The target was a PAS domain-containing protein.

Target sequence: MADMPAQEGSVSAAVGSGTPDERRDIQLAIEHWQRNTWGPDSIPLLDTFDFAPLRERWGHWFLICGNHSIESAVFVSYGAGFAQLLGLAHEPVTDLPCIEQIPVPYRAMFSAGYNRAGSASSPVMLDGTFRFEKRVELYRAVFMPIMLQPNWSKQLIFGSFNRRELGAV

Starting minibinder sequence: MTEEERIELARLKVEMIRVLARLADALFSPEDNGNPTEEDRAAFRAEWDELDRQIFALEKKEAQ

A model of the two together, with the target as the first chain:
């Protein structure tokens, strides 16, 4: 089955790895996230975050809500491209754990990104490969914490995931 | 807490996720290209603030 993600990330590690042009959209999203914090050690509030620049570039976005463990977290919403990419329902199934809806090969990566972004209170970029019997997929993902309101006990993780088969176009 | 209160707590939690989904769709819809207005945001905020208050009250009873 697919290997675990090759890169364990902090924001600085994510910025410093990979090719610049392949990472540019995620780097711009992380910079935009940083500019939308409401104070020096805060994370952006969902209510006031300007998502317009991000959504024009991202059809593969997702929003997950839960505690610090992905086991009980649920999809709040996601873009049509994300749903198509992972074979998810067109409308999010919000009463089942999101991890149960994600195809098995990608679960470890989503768990790592969700847990680390929540724990670090900062964006996490992951990239690498998934190895299958007869193919390899390149992937890139970002997980960014967003706060619904101060002192709320759950976390929101906003992000993007993309993959492509090695050698495709 | 009573069985009726437990059922209501579960219902409120589901409704909270639905409110968040509506806000997220308004914020992220690629077909709109526009942001929700300040009035839209305030309406969403009022709706989930009310649900949060009700959930908190019931969860406080459950923890006792």

All structures and binding effects here were predicted computationally, and none was measured.

## Candidate 1: L20Y

Binder Leu20, in helix 1, rested against target Leu148. What L20Y did to predicted binding was weaken it. No reliable pose emerged, perhaps because tyrosine was too bulky for the site.

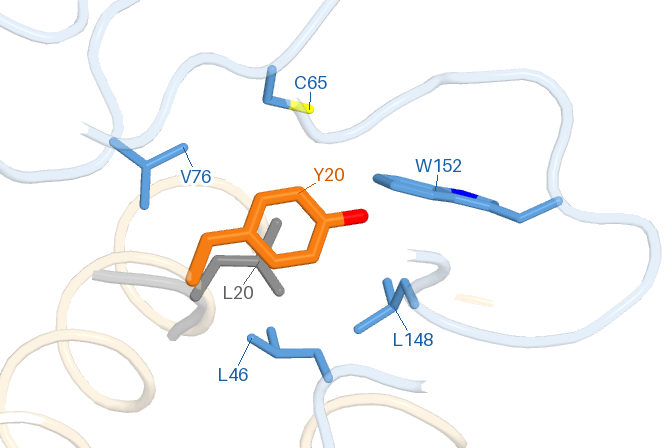
L20Y overlaid on the parent's pose near target Cys65, Val76 and Leu148, with the old side chain gray, the new orange and target residues blue. The close-ups each come from a single predicted structure, whose polar contacts are dashed; the text goes by what most predictions agree on, which may be fewer bonds.

## Candidate 2: R41D

Binder Arg41, in helix 2, lay against target Asp47 and hydrogen-bonded to its backbone. The predicted consequence of R41D was weakened binding. The binder could not be placed confidently, plausibly because the two aspartates repelled each other.

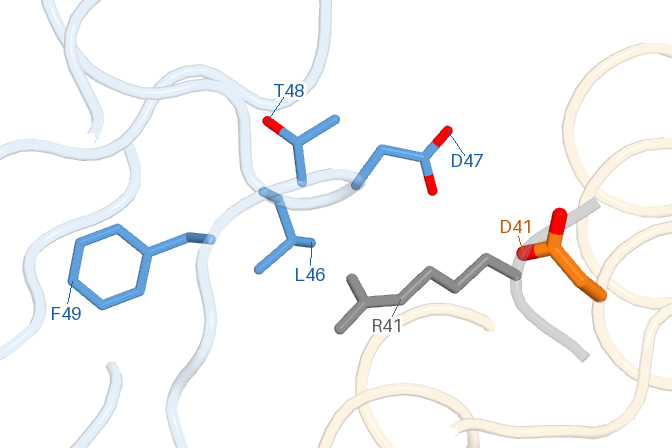
R41D beside target Leu46 and Asp47.

## Candidate 3: L27R+F28M+G34N

Binder Leu27 contacted target Leu46, Phe51 and Arg55, Phe28 met target Phe51, Trp61 and Phe158, and loop residue Gly34 grazed target Arg55. In this variant, modelled recognition was poorer than in the parent. The pose was uncertain. Placing a charge among hydrophobic residues may have hurt, though no substitution was isolated.

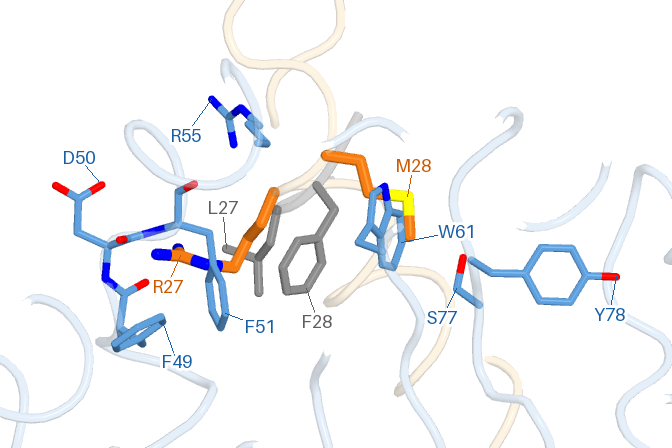
L27R+F28M overlaid on the parent's pose near target Phe51, Arg55 and Trp61.

## Candidate 4: I17K+F28I

In binder helix 1, Ile17 touched target Val74 and Thr94, while Phe28 met the target's aromatic cluster. The pair weakened predicted binding. No dependable pose resulted. Burying lysine is usually costly, but either substitution could have contributed.

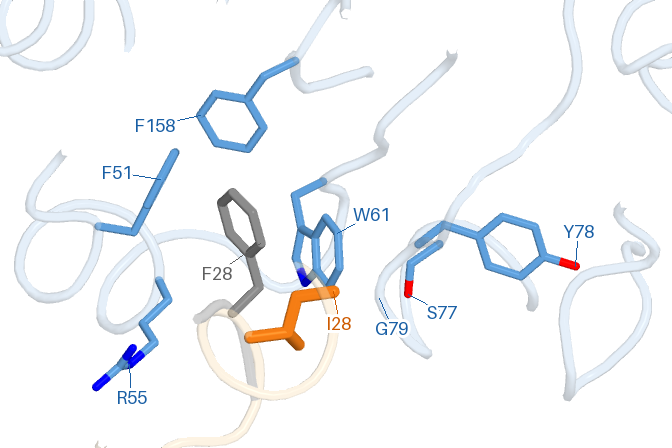
F28I overlaid on the parent's pose near target Phe51, Trp61 and Phe158.

## Candidate 5: R45H

Binder Arg45, in helix 2, formed a salt bridge with target Asp47. The computed consequence of R45H was strengthened binding, and this candidate replaced the starting design as parent. His45 hydrogen-bonded to Asp47, while binder Phe44 took over from Leu20 against target Leu148. The compact ring may have fitted better than a long, flexible arginine.

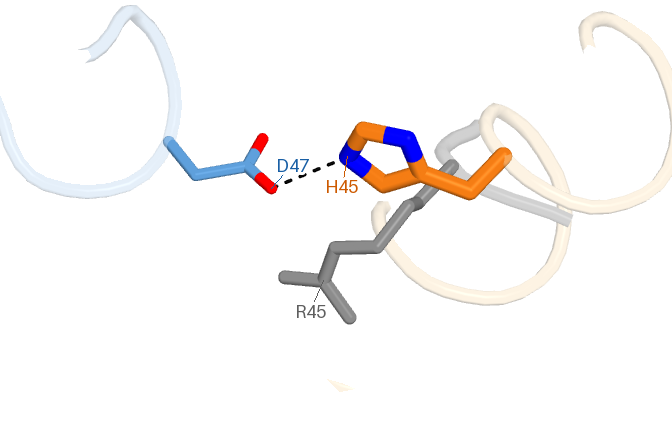
R45H beside target Asp47.

## Candidate 6: M16R+R41K+W48I

Binder Met16 had no persistent contact, Arg41 bonded to the backbone of target Asp47, and Trp48 lay against target Leu148 and Trp152. Predicted recognition was greatly improved, and all three substitutions were carried forward.

Lys41 kept the backbone bond, and Ile48 touched Leu148, now joined by binder Leu20 and His45 in place of Phe44. Arg16 sat near target Lys154, a seemingly unfavorable pairing of like charges. A smaller residue at 48 may have allowed closer packing, but the credit belonged to the group.

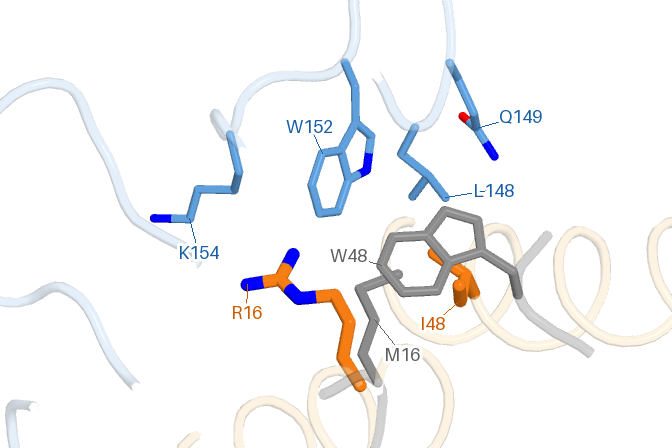
M16R+W48I near target Leu148, Trp152 and Lys154.

## Candidate 7: I48D

Binder Ile48, in helix 2, contacted target Leu148. What I48D did to predicted binding was weaken it severely. Asp48 only skimmed the target, and binder Leu20 lost target Cys65 and Leu148. A carboxylate probably suited this nonpolar patch poorly, since it must shed water to pack there.

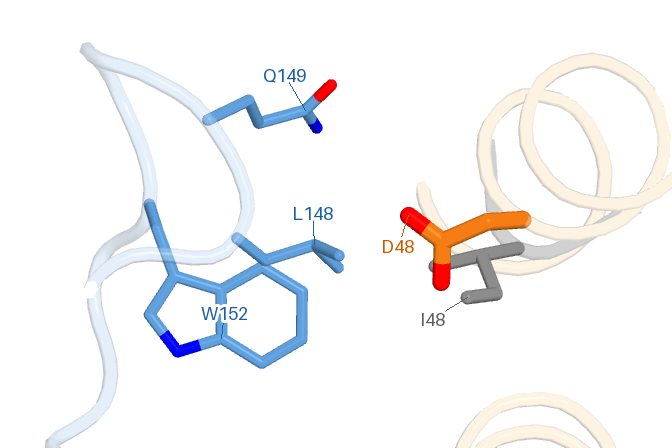
I48D near target Leu148, Gln149 and Trp152.

## Candidate 8: D49G

Binder Asp49, in helix 2, hydrogen-bonded to target Gln149. The predicted consequence of D49G was roughly preserved binding, and the parent was retained. The bond disappeared, as did packing between binder His45 and Gln149, suggesting that neither contributed much.

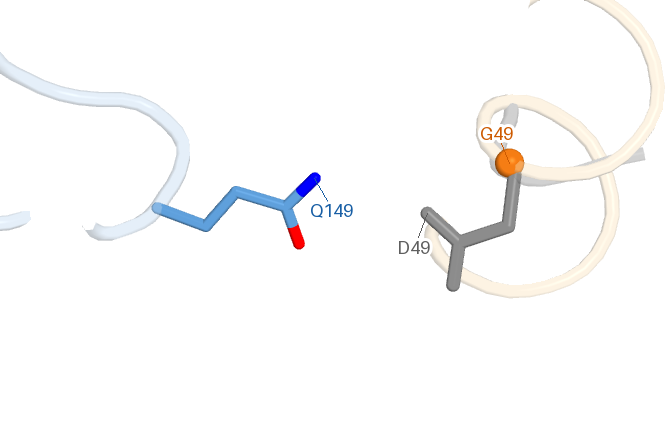
D49G beside target Gln149.

## Candidate 9: H45R

Binder His45 hydrogen-bonded to target Asp47 and Gln149 and nestled against both and Leu148. With arginine restored, computed recognition was poorer than in the parent. Arg45 made only the salt bridge to Asp47, which apparently could not replace histidine's broader fit.

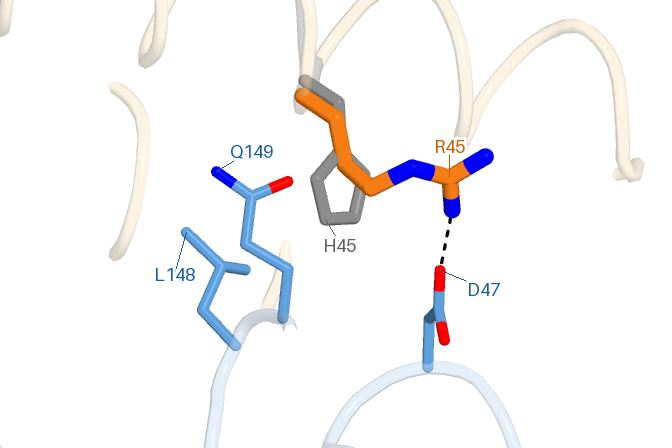
H45R near target Asp47, Leu148 and Gln149.

## Candidate 10: I17L

Binder Ile17 sat against target Cys65, Val74, Val76 and Thr94. I17L weakened predicted binding. Leu17 reached only Cys65 and Val74, and binder Val14 lost target Asp95. Isoleucine branches closer to the backbone than leucine does, and that shape probably matched this surface better.

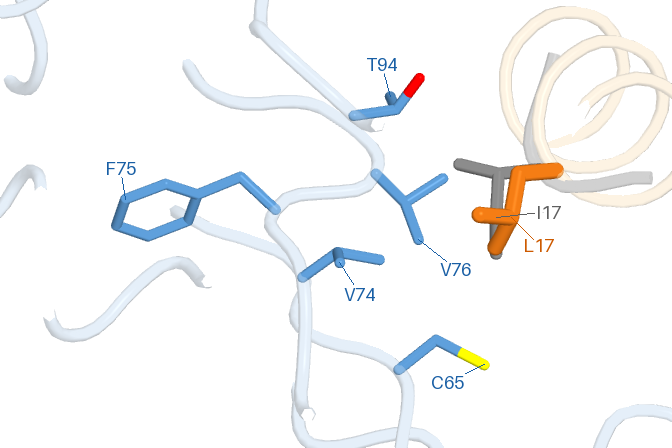
I17L near target Cys65, Val74, Val76 and Thr94.

## Candidate 11: L23F+K41R

Binder Leu23 touched target Leu46, and Lys41 engaged target Asp47. The modelled consequence of the pair was weakened binding. Both new residues kept those partners, but binder Leu20 and His45 ceded target Leu148 to Phe44. Added bulk at either position may have shifted the helices.

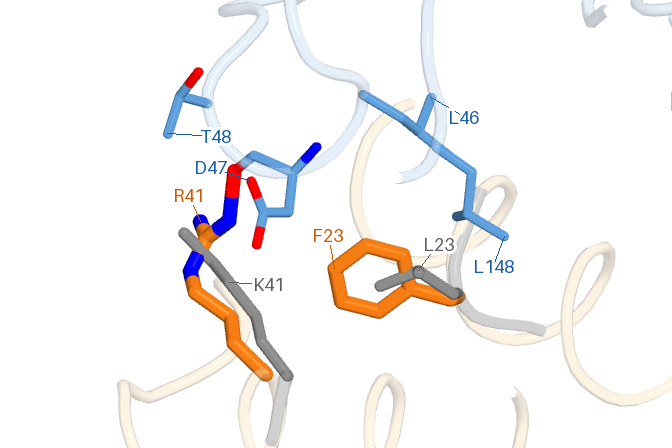
L23F+K41R near target Leu46, Asp47 and Leu148.

## Candidate 12: D25E+I48K

Binder Asp25 hydrogen-bonded to target Ser77, and Ile48 met target Leu148. In this variant, predicted recognition was far poorer than in the parent. The binder adopted a different pose, with Glu25 against target Lys154 and Lys48 lacking a steady partner. A longer acid, a charge at the hydrophobic site, or both could have dislodged it.

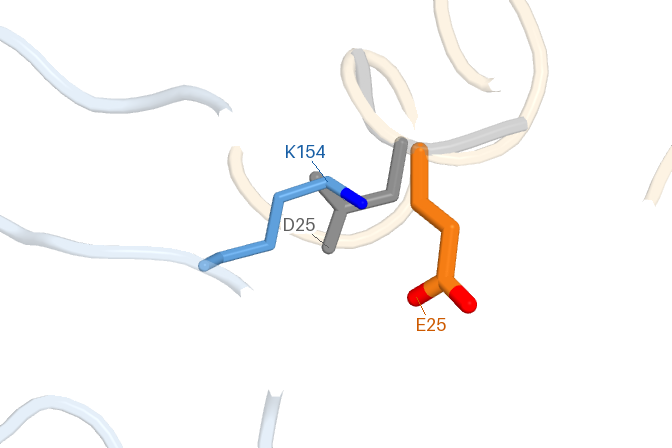
D25E near target Lys154, with the parent overlaid on the new pose.

## Candidate 13: F28I+N35P

Binder Phe28 touched target Phe51, Trp61 and Phe158 and made a backbone hydrogen bond to target Arg55. Asn35, in the binder's loop, had no lasting contact in the parent. The pair strengthened predicted binding, making this candidate the parent.

Ile28 kept all those partners except Phe158, binder Leu27 gained target Asp47, and Pro35 stayed free of steady contacts. Proline may have stiffened the loop, or isoleucine may have eased the fit, but the contacts did not settle which.

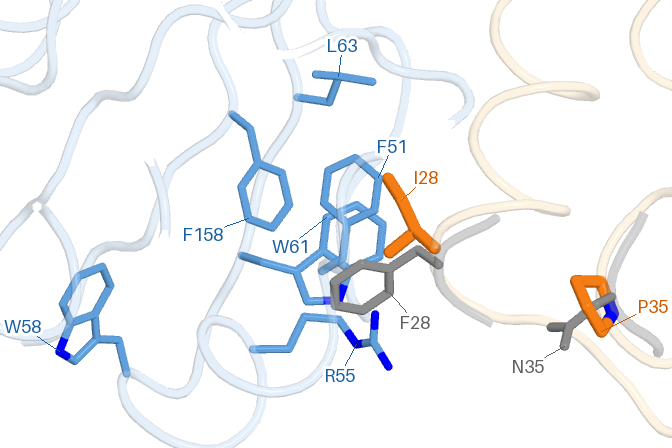
F28I+N35P with target Phe51, Arg55, Trp61 and Phe158.

## Candidate 14: R18S+A21P+I48R

Binder Arg18 brushed target Thr94, Ala21 sat on target Val76, and Ile48 met target Leu148. The predicted consequence was greatly weakened binding. No trustworthy pose remained. Proline could have disrupted helix 1, and arginine again put a charge at position 48.

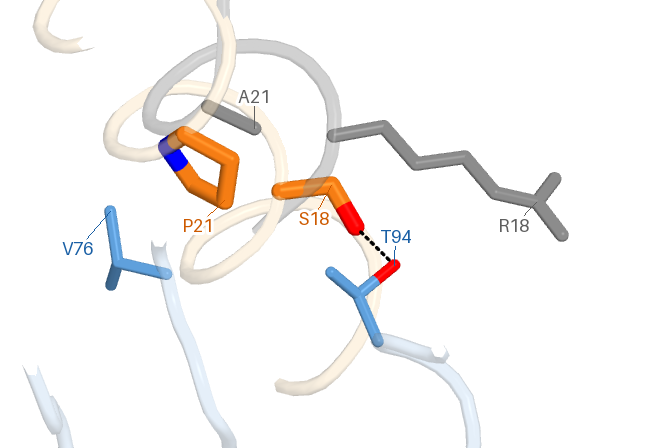
R18S+A21P near target Val76 and Thr94.

## Candidate 15: L27W+I28D+D49Q

Binder Leu27 and Ile28 together covered target Leu46, Asp47, Phe51 and Trp61, while Asp49 bonded to target Gln149. Computed recognition was far poorer than in the parent. The binder's placement was unresolved. An acid facing aromatic rings and an oversized tryptophan were both plausible causes.

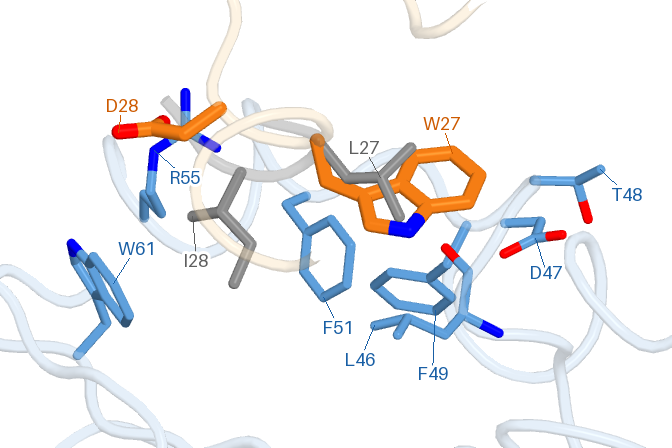
L27W+I28D overlaid on the parent's pose near target Leu46, Phe51 and Trp61.

## Candidate 16: A21G+H45F+D49G

Binder Ala21 touched target Val76, His45 bridged target Asp47 and Gln149, and Asp49 also bonded to Gln149. Together the substitutions weakened predicted binding. Gly21 scarcely reached the target, Gly49 lost contact, and Phe45 met target Asp47 and Leu148 without hydrogen bonds. Binder Leu20 also lost target Cys65 and Leu148. Since D49G alone had been about neutral, the other two were likelier causes.

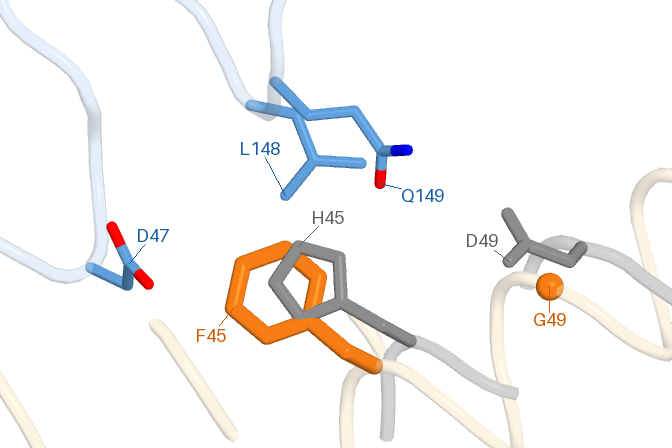
H45F+D49G near target Asp47, Leu148 and Gln149.

## What the predictions favored

Candidate 13 was the best overall. It carried M16R+F28I+N35P+R41K+R45H+W48I and was predicted to bind far better than the starting design, with a confidently modelled interface.

Final sequence: MTEEERIELARLKVERIRVLARLADALISPEDNGPPTEEDKAAFHAEIDELDRQIFALEKKEAQ

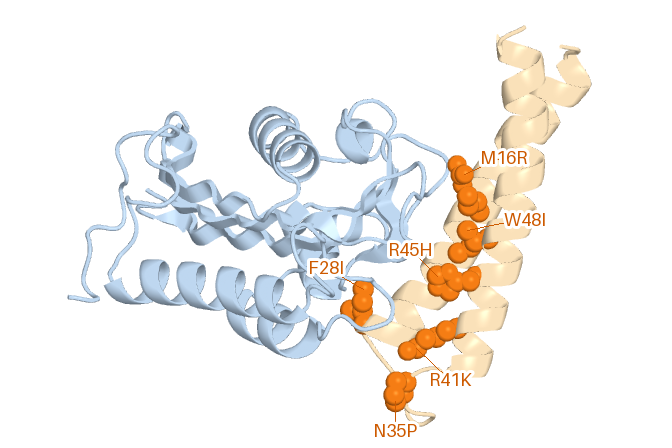
The final complex, with the target pale blue, the binder pale orange and side chains differing from the start as orange spheres.

On binder helix 1, the predictions favored aliphatic side chains of the right shape. Ile17, Leu20 and Ala21 covered the target's strand surface around Cys65, Val74 and Val76, while Leu23, Leu27 and Ile28 covered target Leu46, Phe51 and Trp61. Binder Asp25 added a hydrogen bond to target Ser77.

On helix 2, they favored a positive residue at 41 beside target Asp47, histidine at 45 for both packing and hydrogen bonding, and a modest hydrophobic residue at 48 against target Leu148. The hydrogen bond from binder Asp49 appeared dispensable.

Single substitutions argued against an acid at 41 or 48, tyrosine at 20, leucine at 17 and arginine at 45. Less conclusively, combined substitutions argued against charges at 17, 27 or 28, a positive residue at 48, large aromatics at 23 or 27, and proline or glycine at 21.